Designing a small binder for a bacterial single-stranded DNA-binding protein

How can a small helical protein hold a surface where aromatic and aliphatic side chains lie among long, positively charged ones? That was the problem posed by this site on a bacterial single-stranded DNA-binding protein. Nonpolar groups gain from being covered, while charged groups need either water or a partner. Every structure and every change in binding described here was computed, and none was measured.

The target sequence: MRGYSKVIIMGNLTRDPELKYLPSGTAVTSFTVAVSRNYVLQSGEQREETSFFSVIVWGKQAENCNQFLKKGSPVFVDGRLRQRSWEDKDGQRRSVVEIVGFTVQFLGGRPSPEQEFEEQEEIPLPEEELPF

The starting binder, a miniprotein of 92 residues: GPLDAYSDEELEQMAREFLEDMPEEMVEYFLEISEALGELAYGKFDPDGMSIDEMIAAYRKLAKKTDNKYAKQDIENRISMLKYMREYQEQQ

Modelled complex:
């Protein structure tokens, strides 16, 4: 039976993306997304856990991710899981799970306009203007 | 970097496998609409700044320009995630 996986994550880039062009001319970009969750233990204590997911994207999306995303960029990623395995220098089997991105969406944008004192309908310049 | 873990040939094969897992109509979506999608998703609009609501409106307009069901589904997913982020920002 042919397998299937689907993953959707939302989080923030941990560093700037890395871009490479393949011999075919195809772009490939990788980046890591930090996904945090908050929950409350039975004791009432609040706790935060952060997971880190490696993402690889191809083609025009790869170029756009590299051009417009940066460390801290909020993103949505829809993709599939892929596992890579190898043997390290000490003979130990290692494996990682990566996401092959199907789509990437930048989730930033201009904040809601509450800048009436500046009186500029097209003022794009809150410091939270994340073009990226 | 992280891509150095792969040879160029491995990366080329992974790209081909990615497309092979898609229905043909979905591959057509990737090839036909990718530029408009990229401009909206990753920010040709960024230097001038679009609000989340403006991004949603632009996605709705883009969805009307295509009969491809996979394009419409993908755009609706992006709208849903933009709406989620808008609500998150409002809760600060």
């Amino acid at each position: 039976m042919r397998g299937y996986s689907k993953v959707i994550i939302m989080g923030n880039l941990t560093r700037d993306p890395e871009l490479k062009y393949l011999p075919s001319g195809t772009a490939v970009t990788s980046f890591t997304v930090a996904v945090s969750r908050n929950y409350v233990l039975q004791s009432g204590e609040q706790r935060e856990e952060t997971s880190f997911f490696s993402v690889i994207v191809w083609g025009k999306q790869a170029e756009n991710c590299n051009q417009f995303l940066k460390k801290g960029s909020p993103v949505f990623v829809d993709g599939r899981l892929r596992q890579r395995s190898w043997e390290d220098k000490d003979g130990q089997r290692r494996s990682v799970v990566e996401i092959v991105g199907f789509t990437v969406q930048f989730l930033g944008g201009r904040p809601s306009p509450e800048q009436e004192f500046e009186e500029q309908e097209e003022i794009p310049l809150p410091e939270e203007e994340l073009p990226f | 970097g992280p891509l150095d873990a792969y040879s160029d040939e491995e990366l080329e094969q992974m790209a081909r496998e990615f497309l092979e897992d898609m229905p043909e109509e979905m591959v057509e979506y990737f090839l036909e609409i990718s530029e408009a999608l990229g401009e909206l998703a990753y920010g040709k609009f960024d230097p001038d700044g679009m609000s989340i609501d403006e991004m949603i409106a632009a996605y709705r307009k883009l969805a009307k320009k295509t009969d491809n069901k996979y394009a419409k589904q993908d755009i609706e997913n992006r709208i849903s995630m933009l709406k989620y982020m808008r609500e998150y920002q409002e809760q600060q």

In the starting model, the binder's opening loop and first helix lay across target L22, W58 and neighbouring arginines. Binder Y42 rested against a target helix, and the binder's fifth helix covered strands carrying target F76 and Q105. A script chose the substitutions, all in the binder, and each design was compared with the baseline, the best design up to that point.

According to the prediction, E12H made the binder worse at holding the target. The glutamate, in the first helix, had touched target L22 and hydrogen-bonded to target S24, including its backbone. Histidine stayed against both residues but made no such bonds, which suggested that the carboxylate mattered as an acceptor for this loop. The baseline was unchanged.

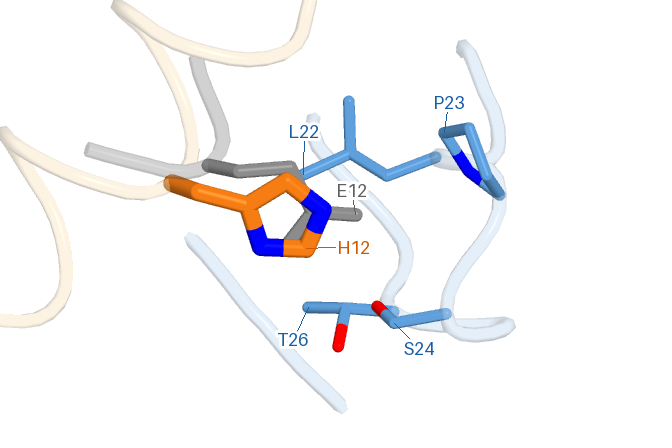
E12H beside target L22, P23 and S24, with the old side chain in gray, the new one in orange and target residues in blue. Only one of the repeated predictions is pictured each time, with dashes for its possible hydrogen bonds; some don't hold up in repeat predictions, and the text doesn't count them.

F18E, the model suggested, might render the binder far less potent at binding the target. The phenylalanine, also in the first helix, had lain against target V100 and F102, with its backbone hydrogen-bonded to target R80. Glutamate formed a salt bridge with R80 and still reached V100, but gave up F102 and the backbone bond. In this setting the new charge pair apparently did not cover those losses, and the substitution was dropped.

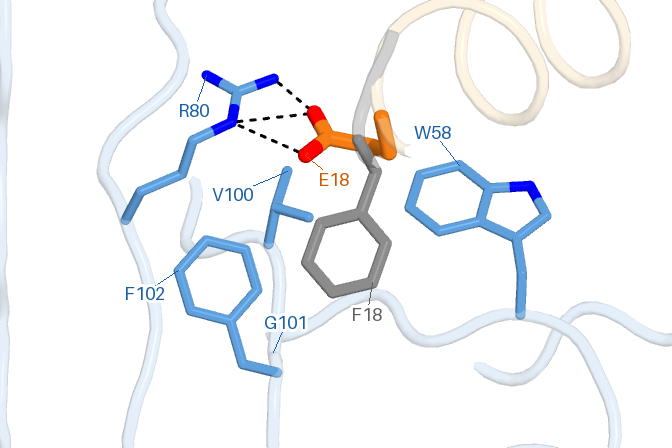
F18E among target W58, R80, V100 and F102.

Against the baseline, E17V + L82A sharply lowered predicted affinity. Binder E17 had only grazed target R80, whereas L82, in the fifth helix, had leaned on target Q105 and L107. Alanine would leave less nonpolar surface there, but the variant could not be placed reliably, and neither substitution could be singled out. Both were discarded.

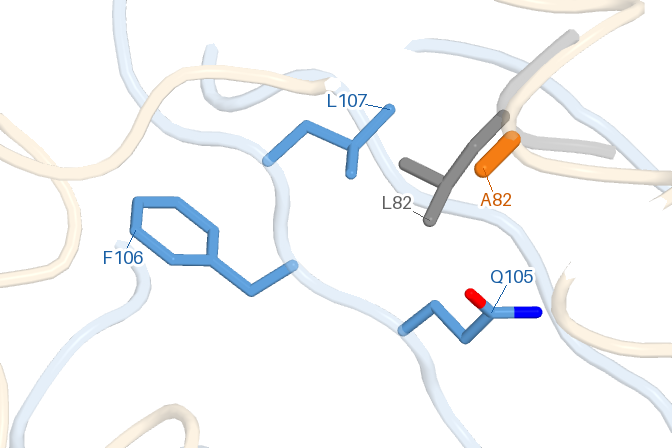
L82A beside target Q105, F106 and L107.

Y6R + M81F seemed to diminish computed affinity greatly. Binder Y6, in the opening loop, had touched target I56 and hydrogen-bonded to target R84 and E98, while M81 in the fifth helix had met target F76. Arginine might have been repelled by R84, and a rigid ring might have fitted poorly where methionine could bend. With no trustworthy model of the complex, these remained guesses, and the baseline stood.

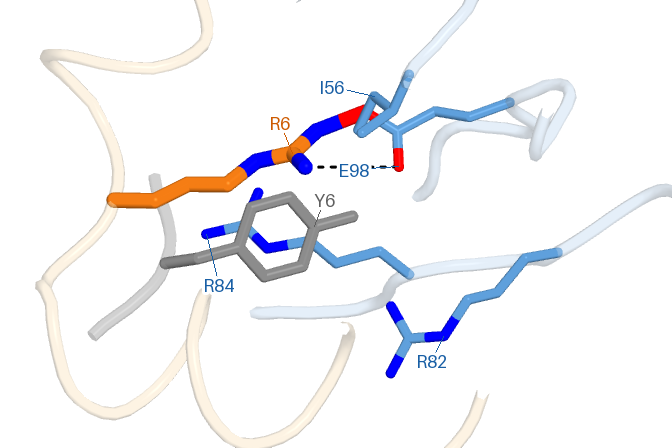
Y6R near target I56, R82, R84 and E98.

The prediction for M26I + M55N was a much poorer hold on the target. Binder M26, in the second helix, had rested on target F102, and M55, in the fourth, had merely brushed target Q105, F106, G108 and G109. Branching at one position or polarity at the other could have disturbed the binder's own packing, but no dependable arrangement emerged to show it. Neither was kept.

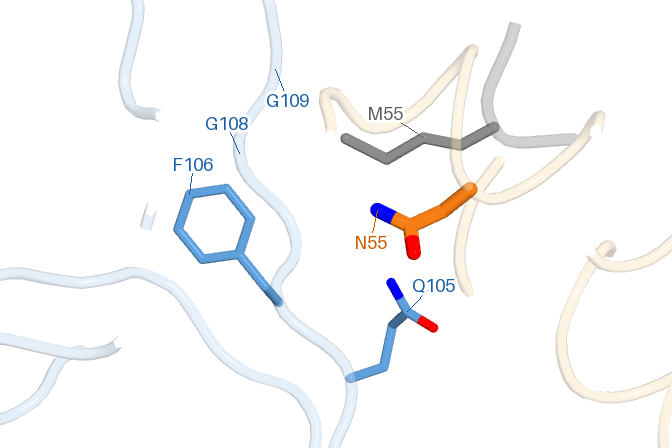
M55N near target Q105, F106, G108 and G109, with the variant laid onto the earlier design's pose.

G1Y was expected to leave the binder less potent than the baseline. The terminal glycine had scarcely reached target E18, and tyrosine found target R15 instead. The binder shifted, however, and in its fifth helix R78 lost touch with target T103 and L82 with target Q105. A gain at the tip may have cost contacts elsewhere, and glycine stayed.

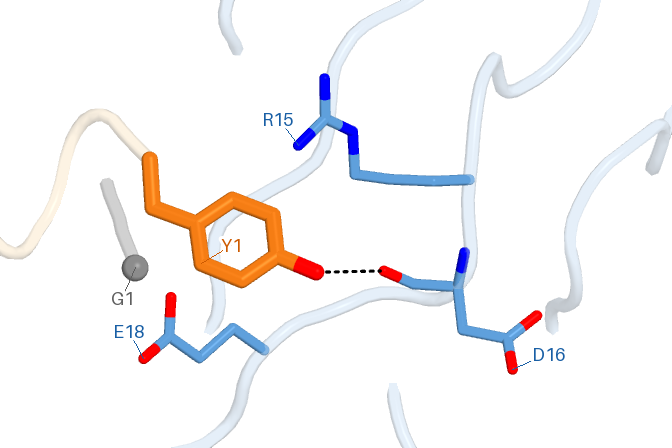
G1Y beside target R15, D16 and E18.

Relative to the baseline, A15L raised predicted affinity. This first-helix position faced target W58 both before and after, but leucine offered more nonpolar surface to the broad indole ring, the likely source of the gain. The binder also settled differently, bringing its I33 against target K60 and adding hydrogen bonds from its N77 to target D78 and from its R78 to target Q61. This design became the baseline.

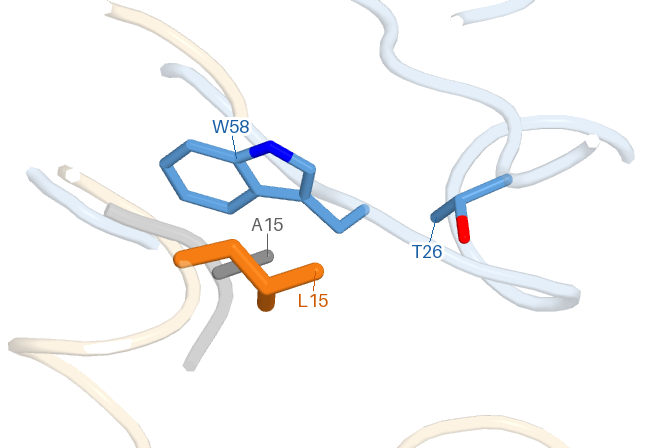
A15L beside target T26 and W58.

M14A + Y42W appeared to diminish modelled affinity. At binder position 14, in the first helix, alanine still met target W58 and R82, though with less to offer than methionine. In its loop, binder Y42 had nestled among target N64, C65, F68, L69 and V104, hydrogen-bonding to Q61 and the V104 backbone. Tryptophan reached target F106 but lost C65 and those bonds. Either substitution could have been responsible, and both were set aside.

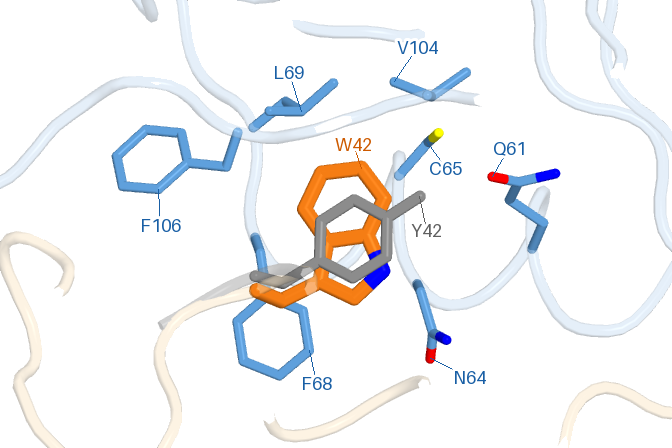
Y42W among target Q61, N64, C65, F68, L69, V104 and F106.

According to the prediction, F18E + Y42P weakened the binder's hold. Glutamate again exchanged target F102 for a salt bridge to target R80. Proline, lacking the reach and hydroxyl of tyrosine, gave up all its contacts and touched only target F106. The binder moved, and its M26 also left F102. The vacated tyrosine site was a plausible cause, though not an isolated one, and the baseline remained.

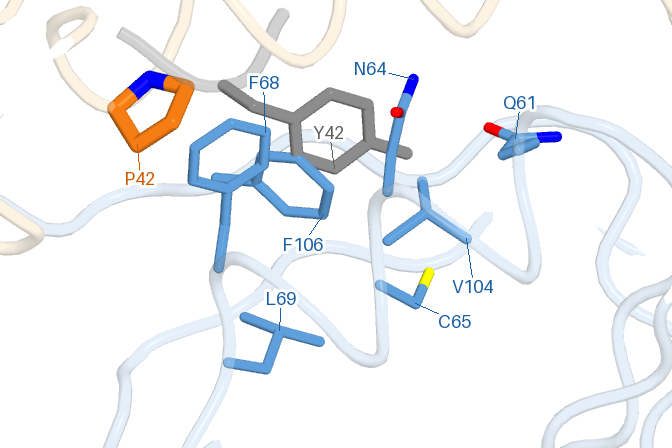
Y42P near target Q61, N64, F68, V104 and F106.

L15V + R78E looked likely, in the calculation, to render the binder far less potent. Valine shortened the side chain facing target W58. Glutamate reversed the charge of binder R78, which had touched target T103 and hydrogen-bonded to target Q61 and the V104 backbone. A carboxylate cannot donate hydrogen bonds as arginine does, but the variant's placement was too uncertain to divide the blame. The pair was rejected.

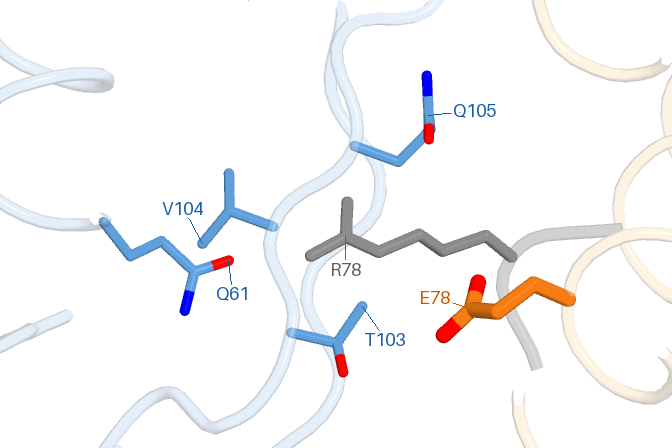
R78E near target Q61, T103, V104 and Q105, with the variant laid onto the earlier design's pose.

Compared with the baseline, Y6D + Y88N lowered predicted affinity. Aspartate formed a salt bridge with target R84 but sat close to the like charge of target E98, whereas the neutral tyrosine had hydrogen-bonded to both. In the fifth helix, asparagine lost the contact that binder Y88 had made with target M10. The binder shifted as well, losing its hydrogen bonds from N77 to target D78 and from R78 to target Q61. Both tyrosines were retained.

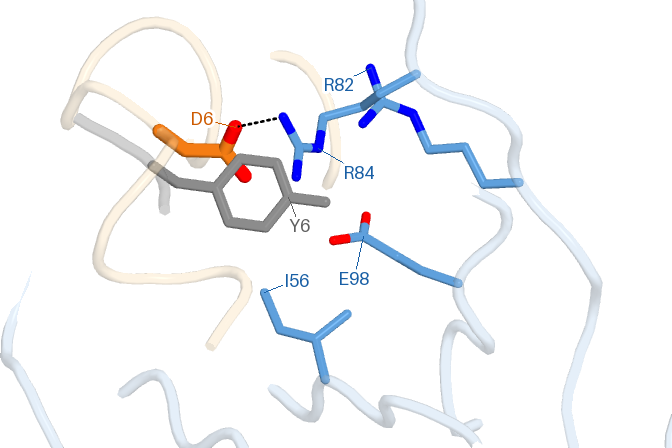
Y6D near target I56, R82, R84 and E98.

L3E + Y42R seemed to cut computed affinity severely. In the opening loop, binder L3 had lain across target E18, K20, V28 and S30. Glutamate gained a hydrogen bond to S30 but lost V28 and put its charge near E18. Arginine kept only target F68 from the tyrosine's partners and approached the positive target K60. The binder moved, and its A41 lost backbone bonds to target Q105 and F106. Repulsion may have contributed at both sites, and the baseline was kept.

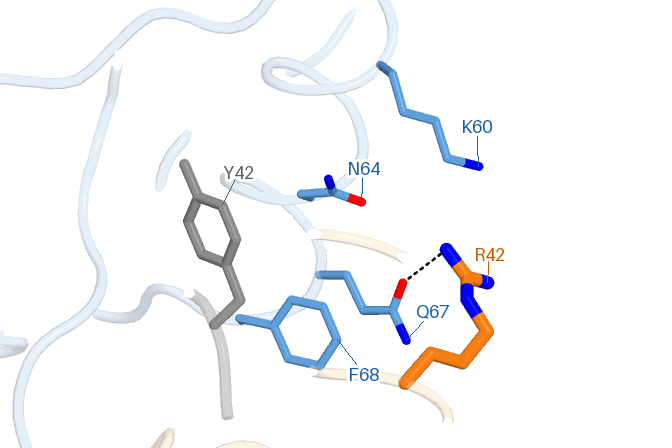
Y42R near target K60, N64, Q67 and F68, with the old binder laid onto the new pose.

The prediction was that F18E + S34P made the binder better at holding the target. Glutamate now formed a salt bridge with target R82 and stayed against V100, while binder L15 gained target T26. Binder position 34, in a loop, had no lasting target contact as serine or proline. Why did this succeed when F18E had failed before? Proline may have stiffened the loop, or glutamate may have sat better alongside L15 with Y42 intact, but the contacts did not settle it. Both substitutions entered the baseline.

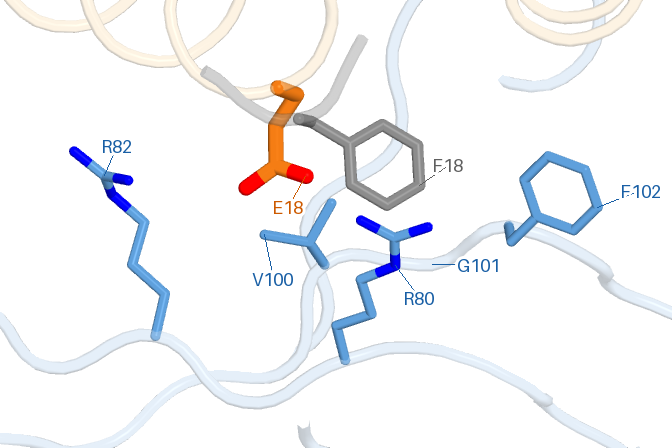
F18E among target R80, R82, V100 and F102.

D8N + E12F was predicted to leave the binder less potent. In the first helix, asparagine kept target P23 but lost the aspartate's salt bridge to target K20. Phenylalanine made no hydrogen bonds to target S24 and hardly reached L22. The result agreed with E12H in suggesting that this loop suited a carboxylate, although the lost salt bridge may also have mattered. Neither substitution was adopted.

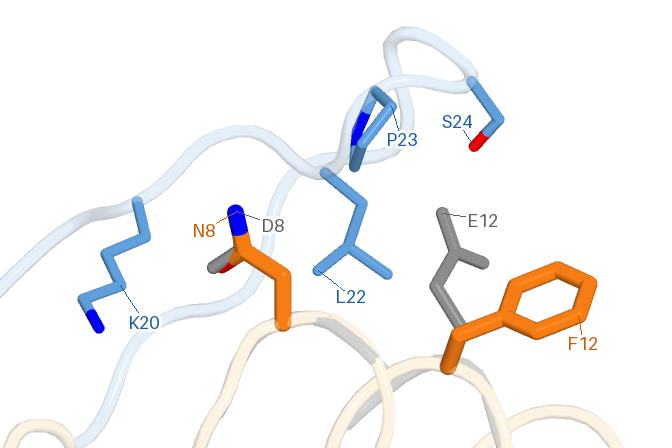
D8N + E12F beside target K20, L22, P23 and S24.

Against the baseline, L37V + M85V raised predicted affinity. Binder position 37, in the third helix, made no persistent target contact either way. At position 85, valine kept target L107 and exchanged M10 for F76. Nearby, binder M81 regained target D78 and T103, and binder L82 met target Q105. The shorter side chain perhaps let the fifth helix sit closer, though L37V could have helped from within the binder. Both were carried forward.

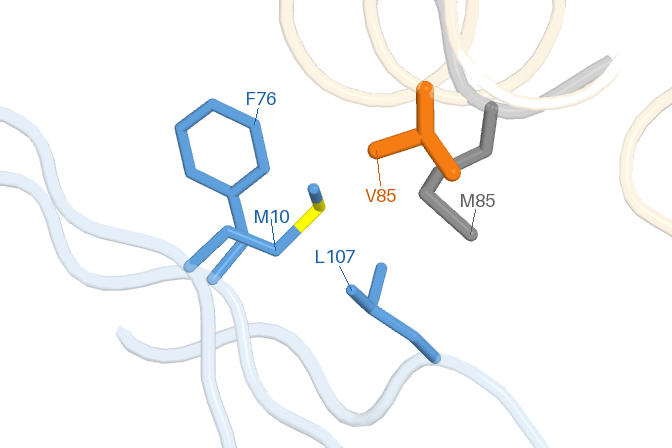
M85V among target M10, F76 and L107.

E87A seemed to leave modelled affinity intact. Neither glutamate nor alanine at this fifth-helix position engaged the target consistently, so removing the charge presumably cost little. Binder L3 picked up target T29 with no evident benefit, and the baseline stayed.

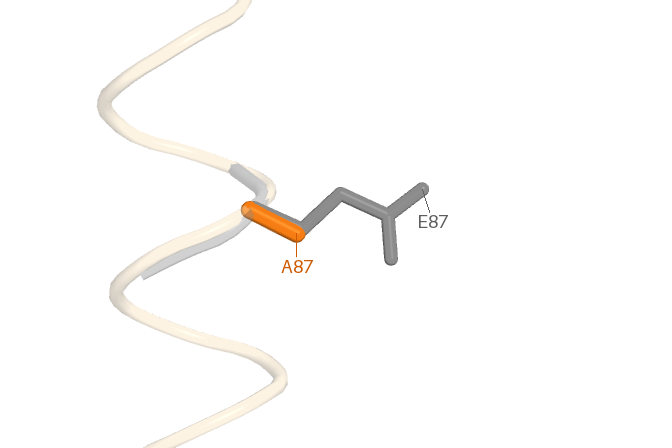
E87A, with no target residue close enough to be drawn.

According to the prediction, P2I + I33S left the binder no better or worse at holding the target. Binder position 2 moved from target F132 to target S30, F31, S54 and I56. In another loop, serine only skimmed target K60 and Q61, where isoleucine had rested against Q61. The effects may have cancelled, or both may have been small, and the baseline was retained.

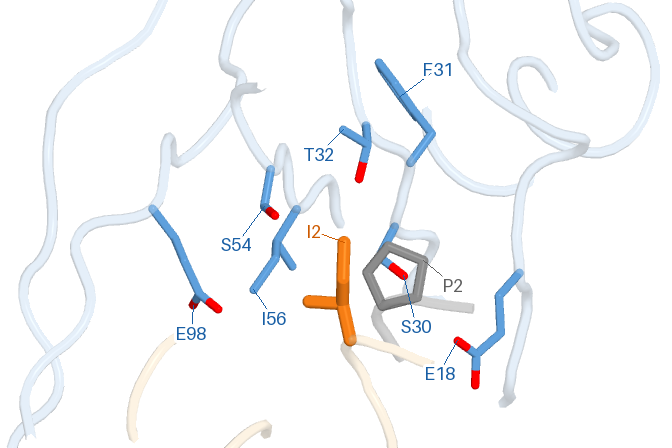
P2I near target S30, F31, S54 and I56.

The best design overall carried A15L + F18E + S34P + L37V + M85V. It was predicted to bind far better than the start, with a confidently modelled interface.

Its sequence: GPLDAYSDEELEQMLREELEDMPEEMVEYFLEIPEAVGELAYGKFDPDGMSIDEMIAAYRKLAKKTDNKYAKQDIENRISMLKYVREYQEQQ

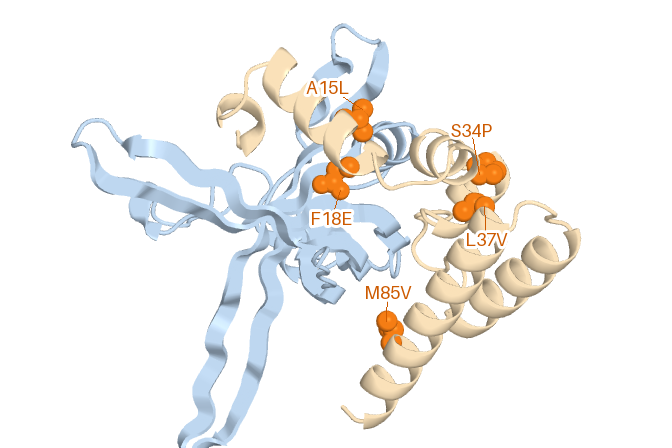
The whole final complex, with the target in pale blue, the binder in pale orange and the side chains that differ from the start as orange spheres.

What, then, did this target want? The predictions favored leucine at binder position 15 against target W58, and glutamate at 12 to hydrogen-bond with the target's S24 loop. Less directly, because the evidence came from paired substitutions, they favored leucine at 3 over target V28, aspartate at 8 beside target K20, tyrosine at 6 between target R84 and E98, and tyrosine at 42 against target F68. Along the fifth helix they favored hydrogen-bonding arginine at 78 and nonpolar side chains at 81, 82 and 85 over the strands around target F76 and Q105. Glutamate at 18, facing target R80 and R82, was favored only in combination, with L15 and P34 present.

The predictions weighed against rings at binder position 12, a bulky residue at position 1, and charges placed beside like charges on the target. They also showed that a new salt bridge could come with weaker computed binding when other contacts were surrendered along the way.